# Reshaping a nanobody against GreAB

The target is the transcription elongation factor GreAB from Burkholderiales, possibly just one domain of it, and the binder is a 121-residue nanobody.

Target sequence: MSTDPSGERLLTELDHVRLNRLLGRHHQPDLDEVLAQTAVVASHEVTADTVTMNSRVEVSELASGRRQILTLCYPQDADPAQARISVLSPAGAALIGRRAGSLVTWQQPGGQVARVHLLRILFQPEASGDYLA

Starting nanobody: EVQLVESGGGTVQPGGSLRLSCEVSGTIDRITYMGWDRQAPGKQRELVATIISDGSTGYADSVKGRFAISRDKDKNTVYLEMNNLKPEDTAVYYCDVSVIIRGKGRYADSWGQGTQVTVSS

The two are predicted to dock like this:
């Protein structure tokens, strides 16, 4: 059975629980849909190429080839000046649970669509043994 | 471990063409991304082209319409076809890959040693 790599998500149990609590207090319909349809695994079972909460990733823009390094975080830790993006943002909701080697898209403010290749995971808490981040 | 063998560089006149190739080998479960970077003298390393596992490609603005990236999944080989070459394309070109190493959960990046491309009149 073939897998649709553009749509598949994988979350750790901890991320799934925390994100559900977050959405109890916020509205983000894209993330709601992710949580309803995602596969969930124990933190020690998540693959090293999966974007988890607090992961640092490298992406490249399809339109320009420009590289960016982003950290995916909870809203209280967001800091655009340090490229720390909230999971509630369009980009954050599009990235959570995706795997390196994926095409990721989201709608930007103003209606334009961002398209990036998710090139690599530079840091994943679970891969470093931090299952409580 | 992952090994890369790059080839295809050389010297051409403006308007010429070259084809770079990069063969990837090692204890690989799967390749998640393959691509090419370049570094010209006195400049920072820049991304040239990417290809991911579903065949989706991306290009730097400076090479769109002139360069084409492709892969041969049977040989774990990525190619960069470079057409209508310009002096500003002169650089060392590096193969760049990201893989999952056989043995579960092991993620690795690898870079080639680079191949020189020189475009001169």
């Amino acid at each position: 059975m073939s897998t649709d790599p553009s749509g598949e998500r994988l979350l750790t149990e901890l991320d799934h629980v925390r994100l559900n609590r977050l959405l109890g207090r916020h509205h983000q319909p894209d993330l709601d849909e992710v949580l309803a349809q995602t596969a969930v695994v124990a933190s020690h079972e998540v693959t090293a190429d999966t974007v988890t909460m607090n992961s640092r990733v490298e992406v490249s823009e399809l339109a320009s080839g420009r590289r960016q390094i982003l950290t995916l975080c909870y809203p209280q830790d967001a800091d655009p000046a340090q490229a720390r993006i909230s999971v509630l943002s369009p980009a954050g909701a599009a990235l959570i649970g995706r795997r390196a080697g994926s095409l990721v898209t989201w709608q930007q403010p103003g209606g334009q669509v961002a398209r990036v290749h998710l090139l690599r995971i530079l840091f994943q808490p679970e891969a470093s043994g931090d299952y409580l981040a | 471990e992952v090994q890369l063998v790059e080839s295809g560089g050389g010297t051409v006149q403006p308007g010429g063409s070259l084809r770079l190739s990069c063969e990837v080998s090692g204890t690989i479960d799967r390749i998640t991304y393959m691509g090419w970077d370049r570094q010209a003298p006195g400049k920072q390393r820049e991304l040239v082209a990417t290809i991911i596992s579903d065949g989706s490609t991306g290009y730097a603005d400076s090479v769109k319409g002139r360069f084409a990236i492709s892969r041969d999944k049977d040989k774990n080989t990525v190619y960069l076809e470079m057409n209508n070459l310009k002096p500003e394309d002169t650089a060392v070109y590096y193969c760049d890959v990201s893989v999952i190493i056989r043995g579960k959960g092991r993620y690795a990046d690898s870079w080639g040693q680079g191949t020189q491309v020189t475009v001169s009149s």

The site spans target strands carrying R67, H117, L119 and R120, along with loops around D49, S64 and A100. The nanobody meets it with all three CDR loops and part of its framework. Numbering runs sequentially along each chain and follows no antibody scheme.

Every structure and every change in binding here is computed, and none is measured. Each candidate makes two swaps in the working design, the best binder so far, and replaces it only if predicted to bind better.

## The central strands and the D49 loop

The first candidate carries Y33F and S53A, and it is predicted to bind more tightly than the starting nanobody. In CDR1, Y33 rests against target L119, while F33 also reaches R120. Dropping the hydroxyl may suit the leucine and the nonpolar stem of the arginine. CDR2 position 53 only grazes target G101 either way. Both swaps enter the working design.

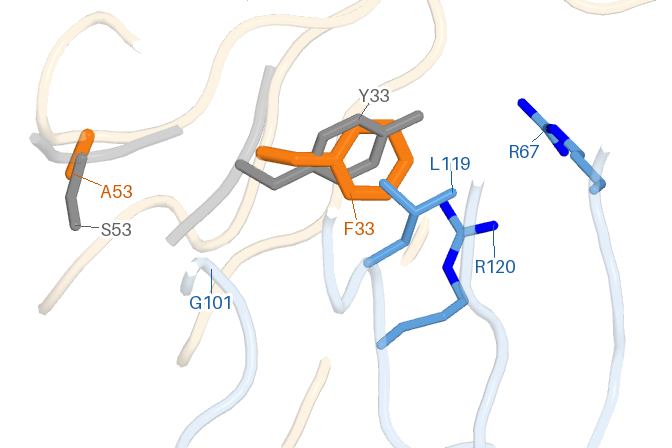
Y33F and S53A near target G101, L119 and R120, with old side chains in gray, new ones in orange and target residues in blue. Each close-up shows one of several predicted models, with close polar atoms joined by dashes; the text counts only contacts that most of the models share.

The I100P, G105E variant is predicted to be a much weaker binder than the working design, with no reliable docking position. In CDR3, I100 leans on target D49 and G105 brushes A48. Proline could distort the loop, and glutamate could bring an unwelcome negative charge toward D49.

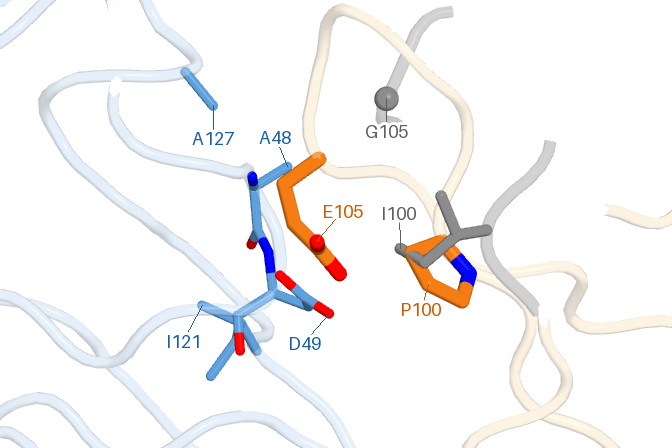
I100P and G105E, laid onto the earlier pose, near target A48, D49 and I121.

F33W and S56V on the binder: predicted binding falls steeply, and the complex becomes uncertain. Tryptophan may be too large for the space F33 fills against target L119 and R120. In CDR2, valine removes the hydroxyl with which S56 can hydrogen-bond to target H117.

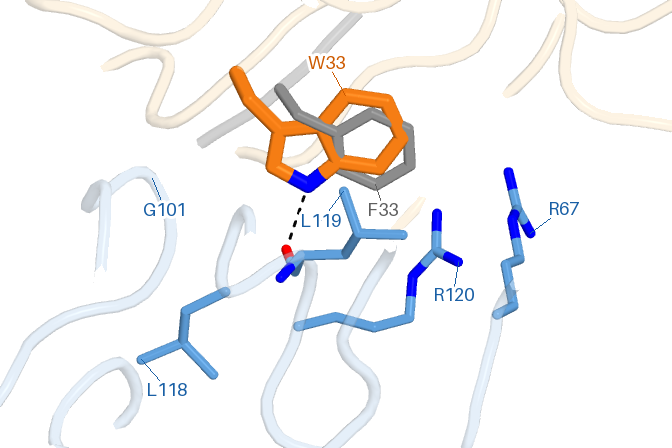
F33W beside target L119 and R120.

Next come S56I and T57I, giving a far looser predicted binder with no dependable pose. Binder T57 only skims target L62 and H117, so it has little contact to lose. Replacing the hydrogen-bonding S56 with a bulky hydrocarbon is the likelier problem, though the pair cannot settle that.

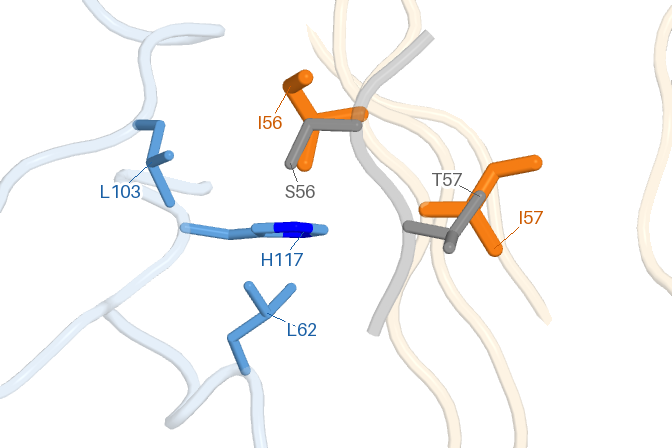
S56I and T57I near target L62, L103 and H117.

The T32G, R106Y variant is predicted to bind much more strongly. In CDR3, R106 hardly meets target A48, whereas Y106 lies against A48 and D49 and hydrogen-bonds to the I121 backbone, a bond that binder Y107 gives up. In CDR1, T32 touches target A100 and bonds to the L119 backbone, while G32 only brushes A100 and G101.

Binder S98 now bonds to that L119 backbone, and binder Y59 gains a backbone bond with target L62. Glycine may let the surfaces settle together while tyrosine adds contact area. Both swaps carry forward.

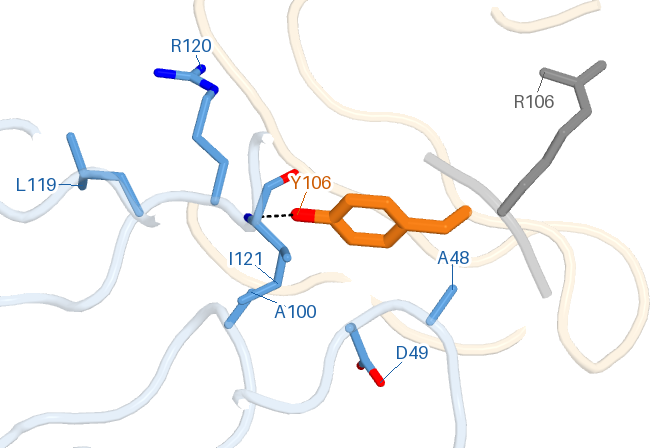
R106Y among target A48, D49, A100 and I121.

## Around A100 and R120

G32R and D96F on the binder: predicted binding drops sharply, leaving no trustworthy pose. Arginine may crowd the spot beside target A100 and G101. Phenylalanine cannot replace the salt bridge from CDR3 residue D96 to target R120, so that positive charge would lose a partner.

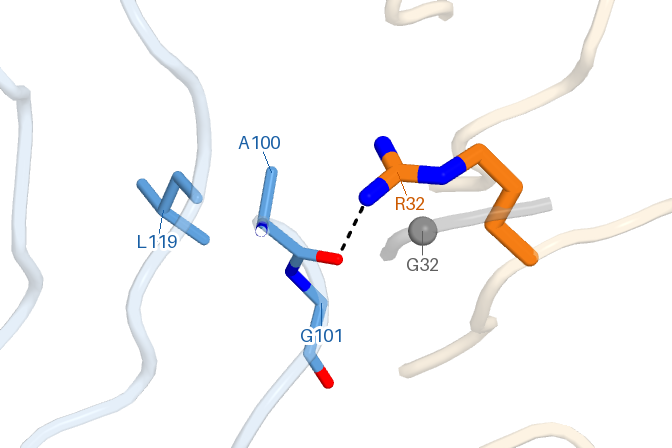
G32R near target A100, G101 and L119.

With F33E and S56Q, the candidate is predicted to bind far more loosely and cannot be placed with confidence. Glutamate might seem a match for target R120, but it trades the ring against L119 for a charge that is costly to bury. Glutamine can hydrogen-bond, yet may be too long to reproduce the link from binder S56 to target H117.

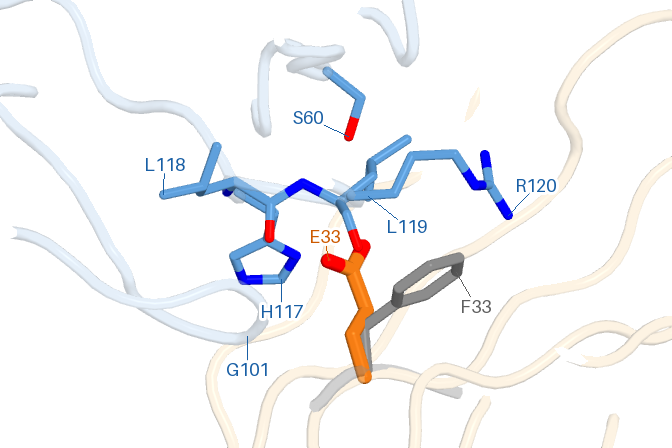
F33E, laid onto the earlier pose, near target H117, L119 and R120.

The R30Y, Y106R variant is a much weaker binder in the prediction. CDR1 residue R30 forms a salt bridge with target D49, bonds to the A100 backbone and lies against R99 despite their like charges. Y30 merely grazes R99 and A100. Restoring R106 also gives up the tyrosine's contacts with target A48, D49 and I121, so the D49 loop loses its grip from both CDRs.

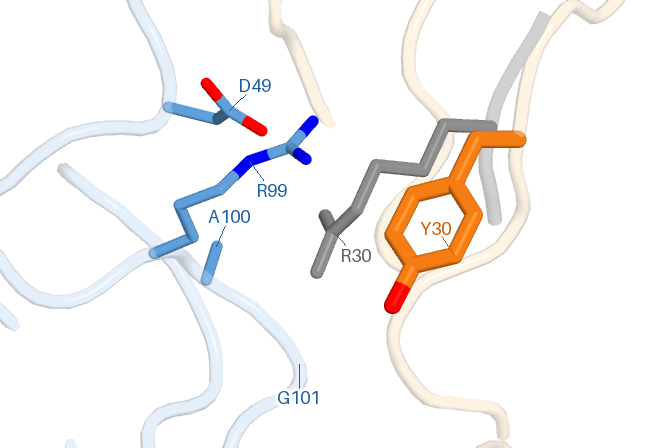
R30Y near target D49, R99 and A100.

I52S and V97D on the binder: predicted binding is far lower, and the pose is unresolved. CDR2 residue I52 covers target G101, S102, L103 and H117, a patch that serine is probably too small and polar to fill. V97 makes little contact with target R120, but aspartate there could disturb the base of CDR3.

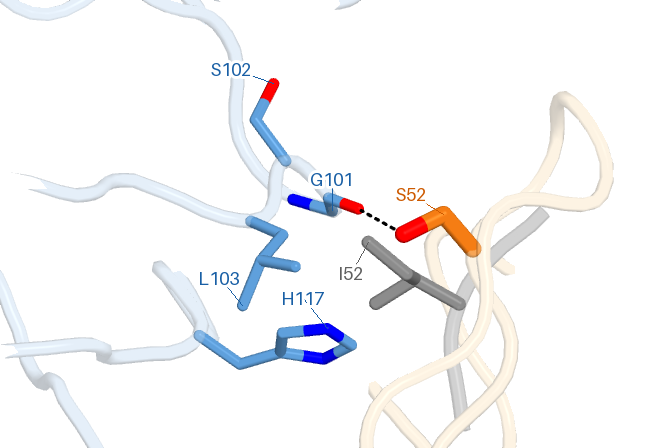
I52S beside target G101, S102, L103 and H117.

Pairing G32H with S98Y yields a far looser predicted binder, without a credible docked structure. Both swaps put rings where small residues sit, G32 by target A100 and G101, and S98 at its hydrogen bond to the target L119 backbone. Crowding is a plausible explanation.

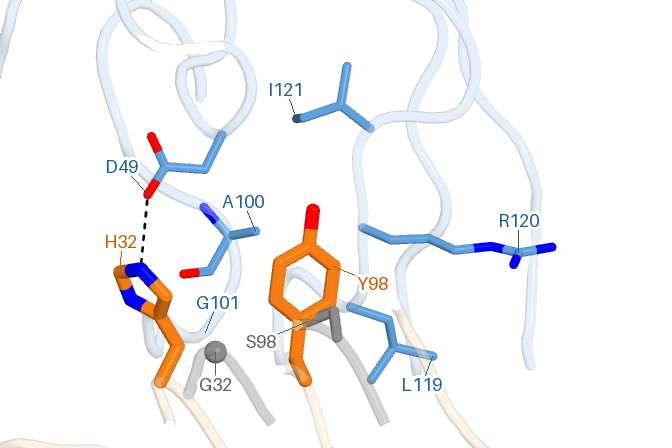
G32H and S98Y near target A100, G101, L119 and R120.

## CDR3 and its neighbors

The I100L, A108S variant is predicted to be a stronger binder. L100 keeps the contact with target D49 and extends to T47, while binder Y107 gains contact with target A48. Leucine branches farther from the backbone than isoleucine, which may fit this loop better. Position 108 goes from grazing target R120 to having no lasting contact. Both swaps join the working design.

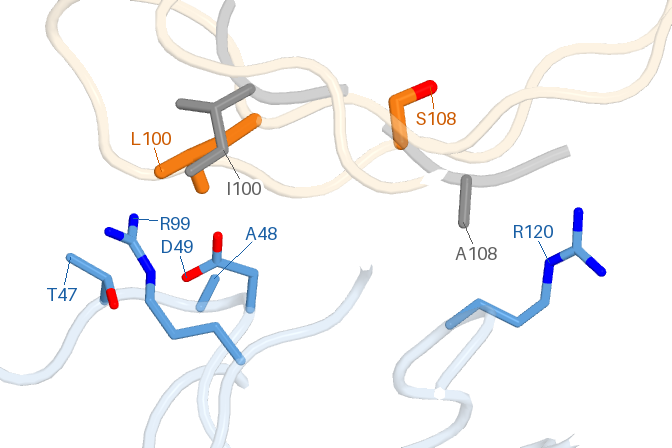
I100L and A108S with target T47, A48, D49 and R120.

G32I and D109T on the binder: predicted binding is sharply down. I32 does rest on target A100, but binder R30 loses its contacts with R99 and the A100 backbone, and binder Y59 loses its bond to target L62. In CDR3, neutral T109 gives up the salt bridge to target R120 and scarcely reaches it. One new nonpolar contact seems a poor return for these losses.

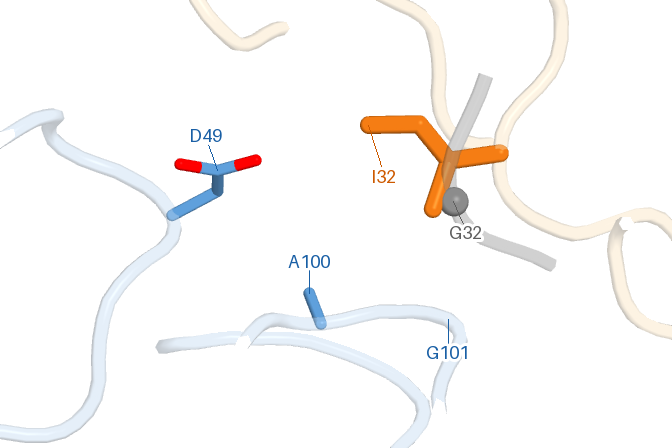
G32I near target D49, A100 and G101.

Reverting two positions with A53S and L100I gives a looser predicted binder. Neither residue at 53 holds a steady contact. I100 keeps target D49 but loses T47, and binder Y107 slips off A48 and D49. This points toward leucine being useful at 100, although neither swap is tested alone.

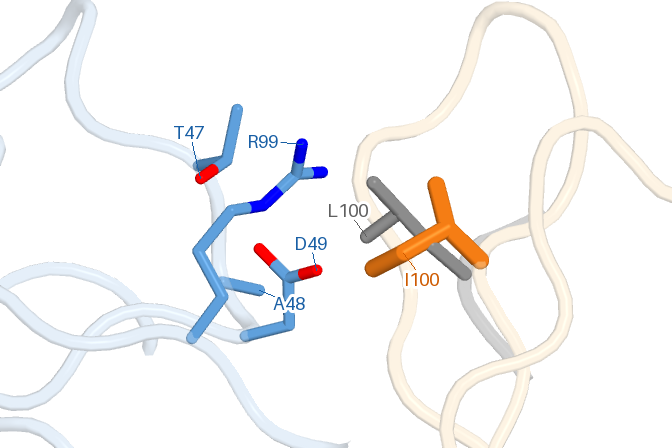
L100I beside target T47, A48 and D49.

The R30T, G58H variant is predicted to bind much more weakly, and its placement is unreliable. Threonine lacks the charge and reach that binder R30 offers target D49. CDR2 residue G58 lies lightly against target L62 and H117, where histidine might obstruct the backbone pairing of neighboring binder Y59.

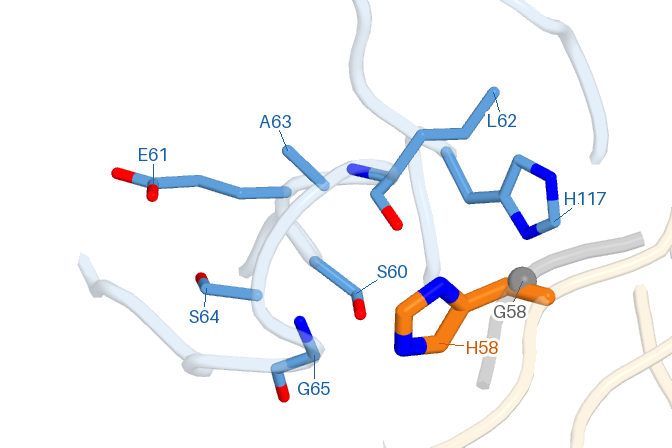
G58H near target L62, G65 and H117.

## The rim of the interface

T57I and Y106W on the binder: predicted binding goes down. I57, like threonine, only skims target L62 and H117. In the current working design, Y106 just brushes target A48, whereas W106 spreads over A48, D49 and A100. However, binder Y107 loses contact with target R120, and binder D109 loses its salt bridge to it. The larger ring may gain its surface by pulling CDR3 out of position.

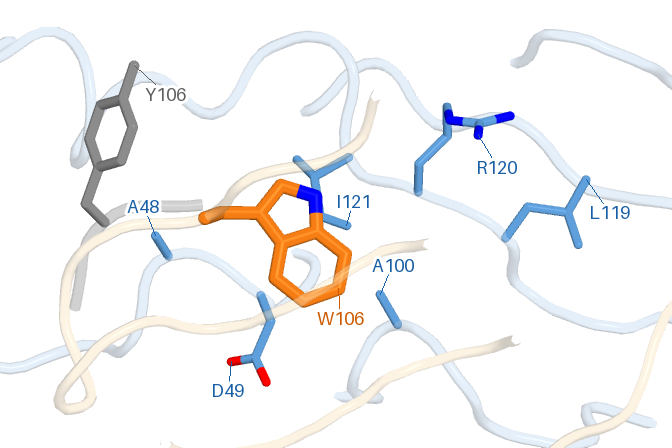
Y106W among target A48, D49, A100 and R120.

With D54Y and Y106F, the candidate is a far looser predicted binder. In CDR2, D54 grazes target L103 and Y54 finds no stable partner. F106 makes only faint contact with target A48 and I121. Binder Y107 loses I121, while binder V97 gains a backbone bond to R120 and S56 sits more closely against H117. These mixed changes do not explain so large a drop.

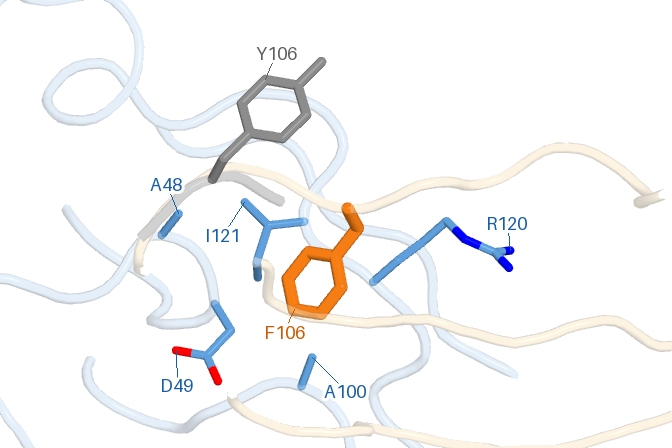
Y106F near target A48, D49 and I121, with the old binder laid onto the new pose.

The R30Q, S56V variant is predicted to be much weaker, with no settled pose. Glutamine stays polar but cannot form a salt bridge with target D49, and valine cannot offer a side-chain hydrogen bond to target H117. Either loss could be responsible.

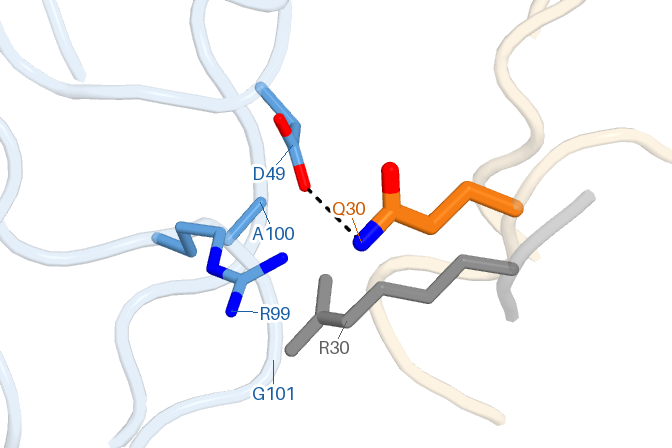
R30Q near target D49, R99 and A100.

## The resulting design

The best design overall carries T32G, Y33F, S53A, I100L, R106Y and A108S. It is predicted to bind far better than the starting nanobody, and its interface is modelled with confidence.

Final nanobody: EVQLVESGGGTVQPGGSLRLSCEVSGTIDRIGFMGWDRQAPGKQRELVATIIADGSTGYADSVKGRFAISRDKDKNTVYLEMNNLKPEDTAVYYCDVSVLIRGKGYYSDSWGQGTQVTVSS

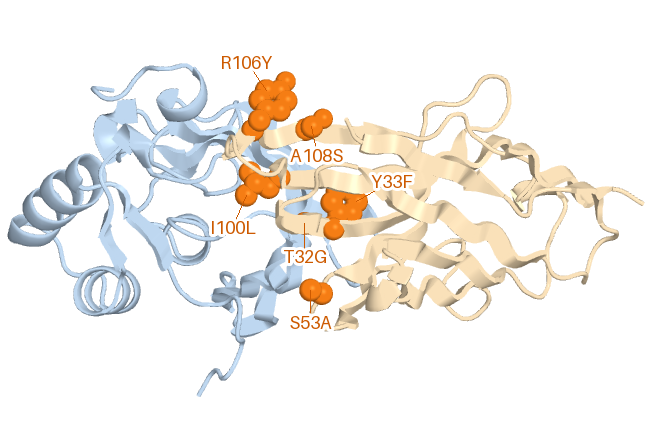
The whole final complex, with the target in pale blue, the binder in pale orange and side chains that differ from the start as orange spheres.

## What this target wants

Because the swaps come in pairs, preferences at single positions remain inferences. The predictions favor complementary charges, with binder R30 facing target D49 and binder D96 and D109 facing target R120. Target R67 pairs with binder D96 and framework D37.

They also favor well-fitted nonpolar side chains: binder F33 on target L119 and R120, I52 across G101 to L103, and L100 against T47 and D49. Binder Y107 spans the D49 loop, R120 and I121, and tyrosine is the best-supported choice next door at 106.

Small polar residues suit the hydrogen-bonding positions, with binder T50 and S56 at target H117 and S98 at the L119 backbone. Binder Y59 and D61 make backbone bonds along the target's L62 to G65 stretch, though neither is varied here.

The predictions argue against removing the salt bridges, adding bulk at binder positions 32, 56, 58 or 98, shrinking I52, or putting tryptophan or glutamate at 33. On this target, a larger side chain that touches more surface can still accompany weaker predicted binding when neighboring contacts are lost.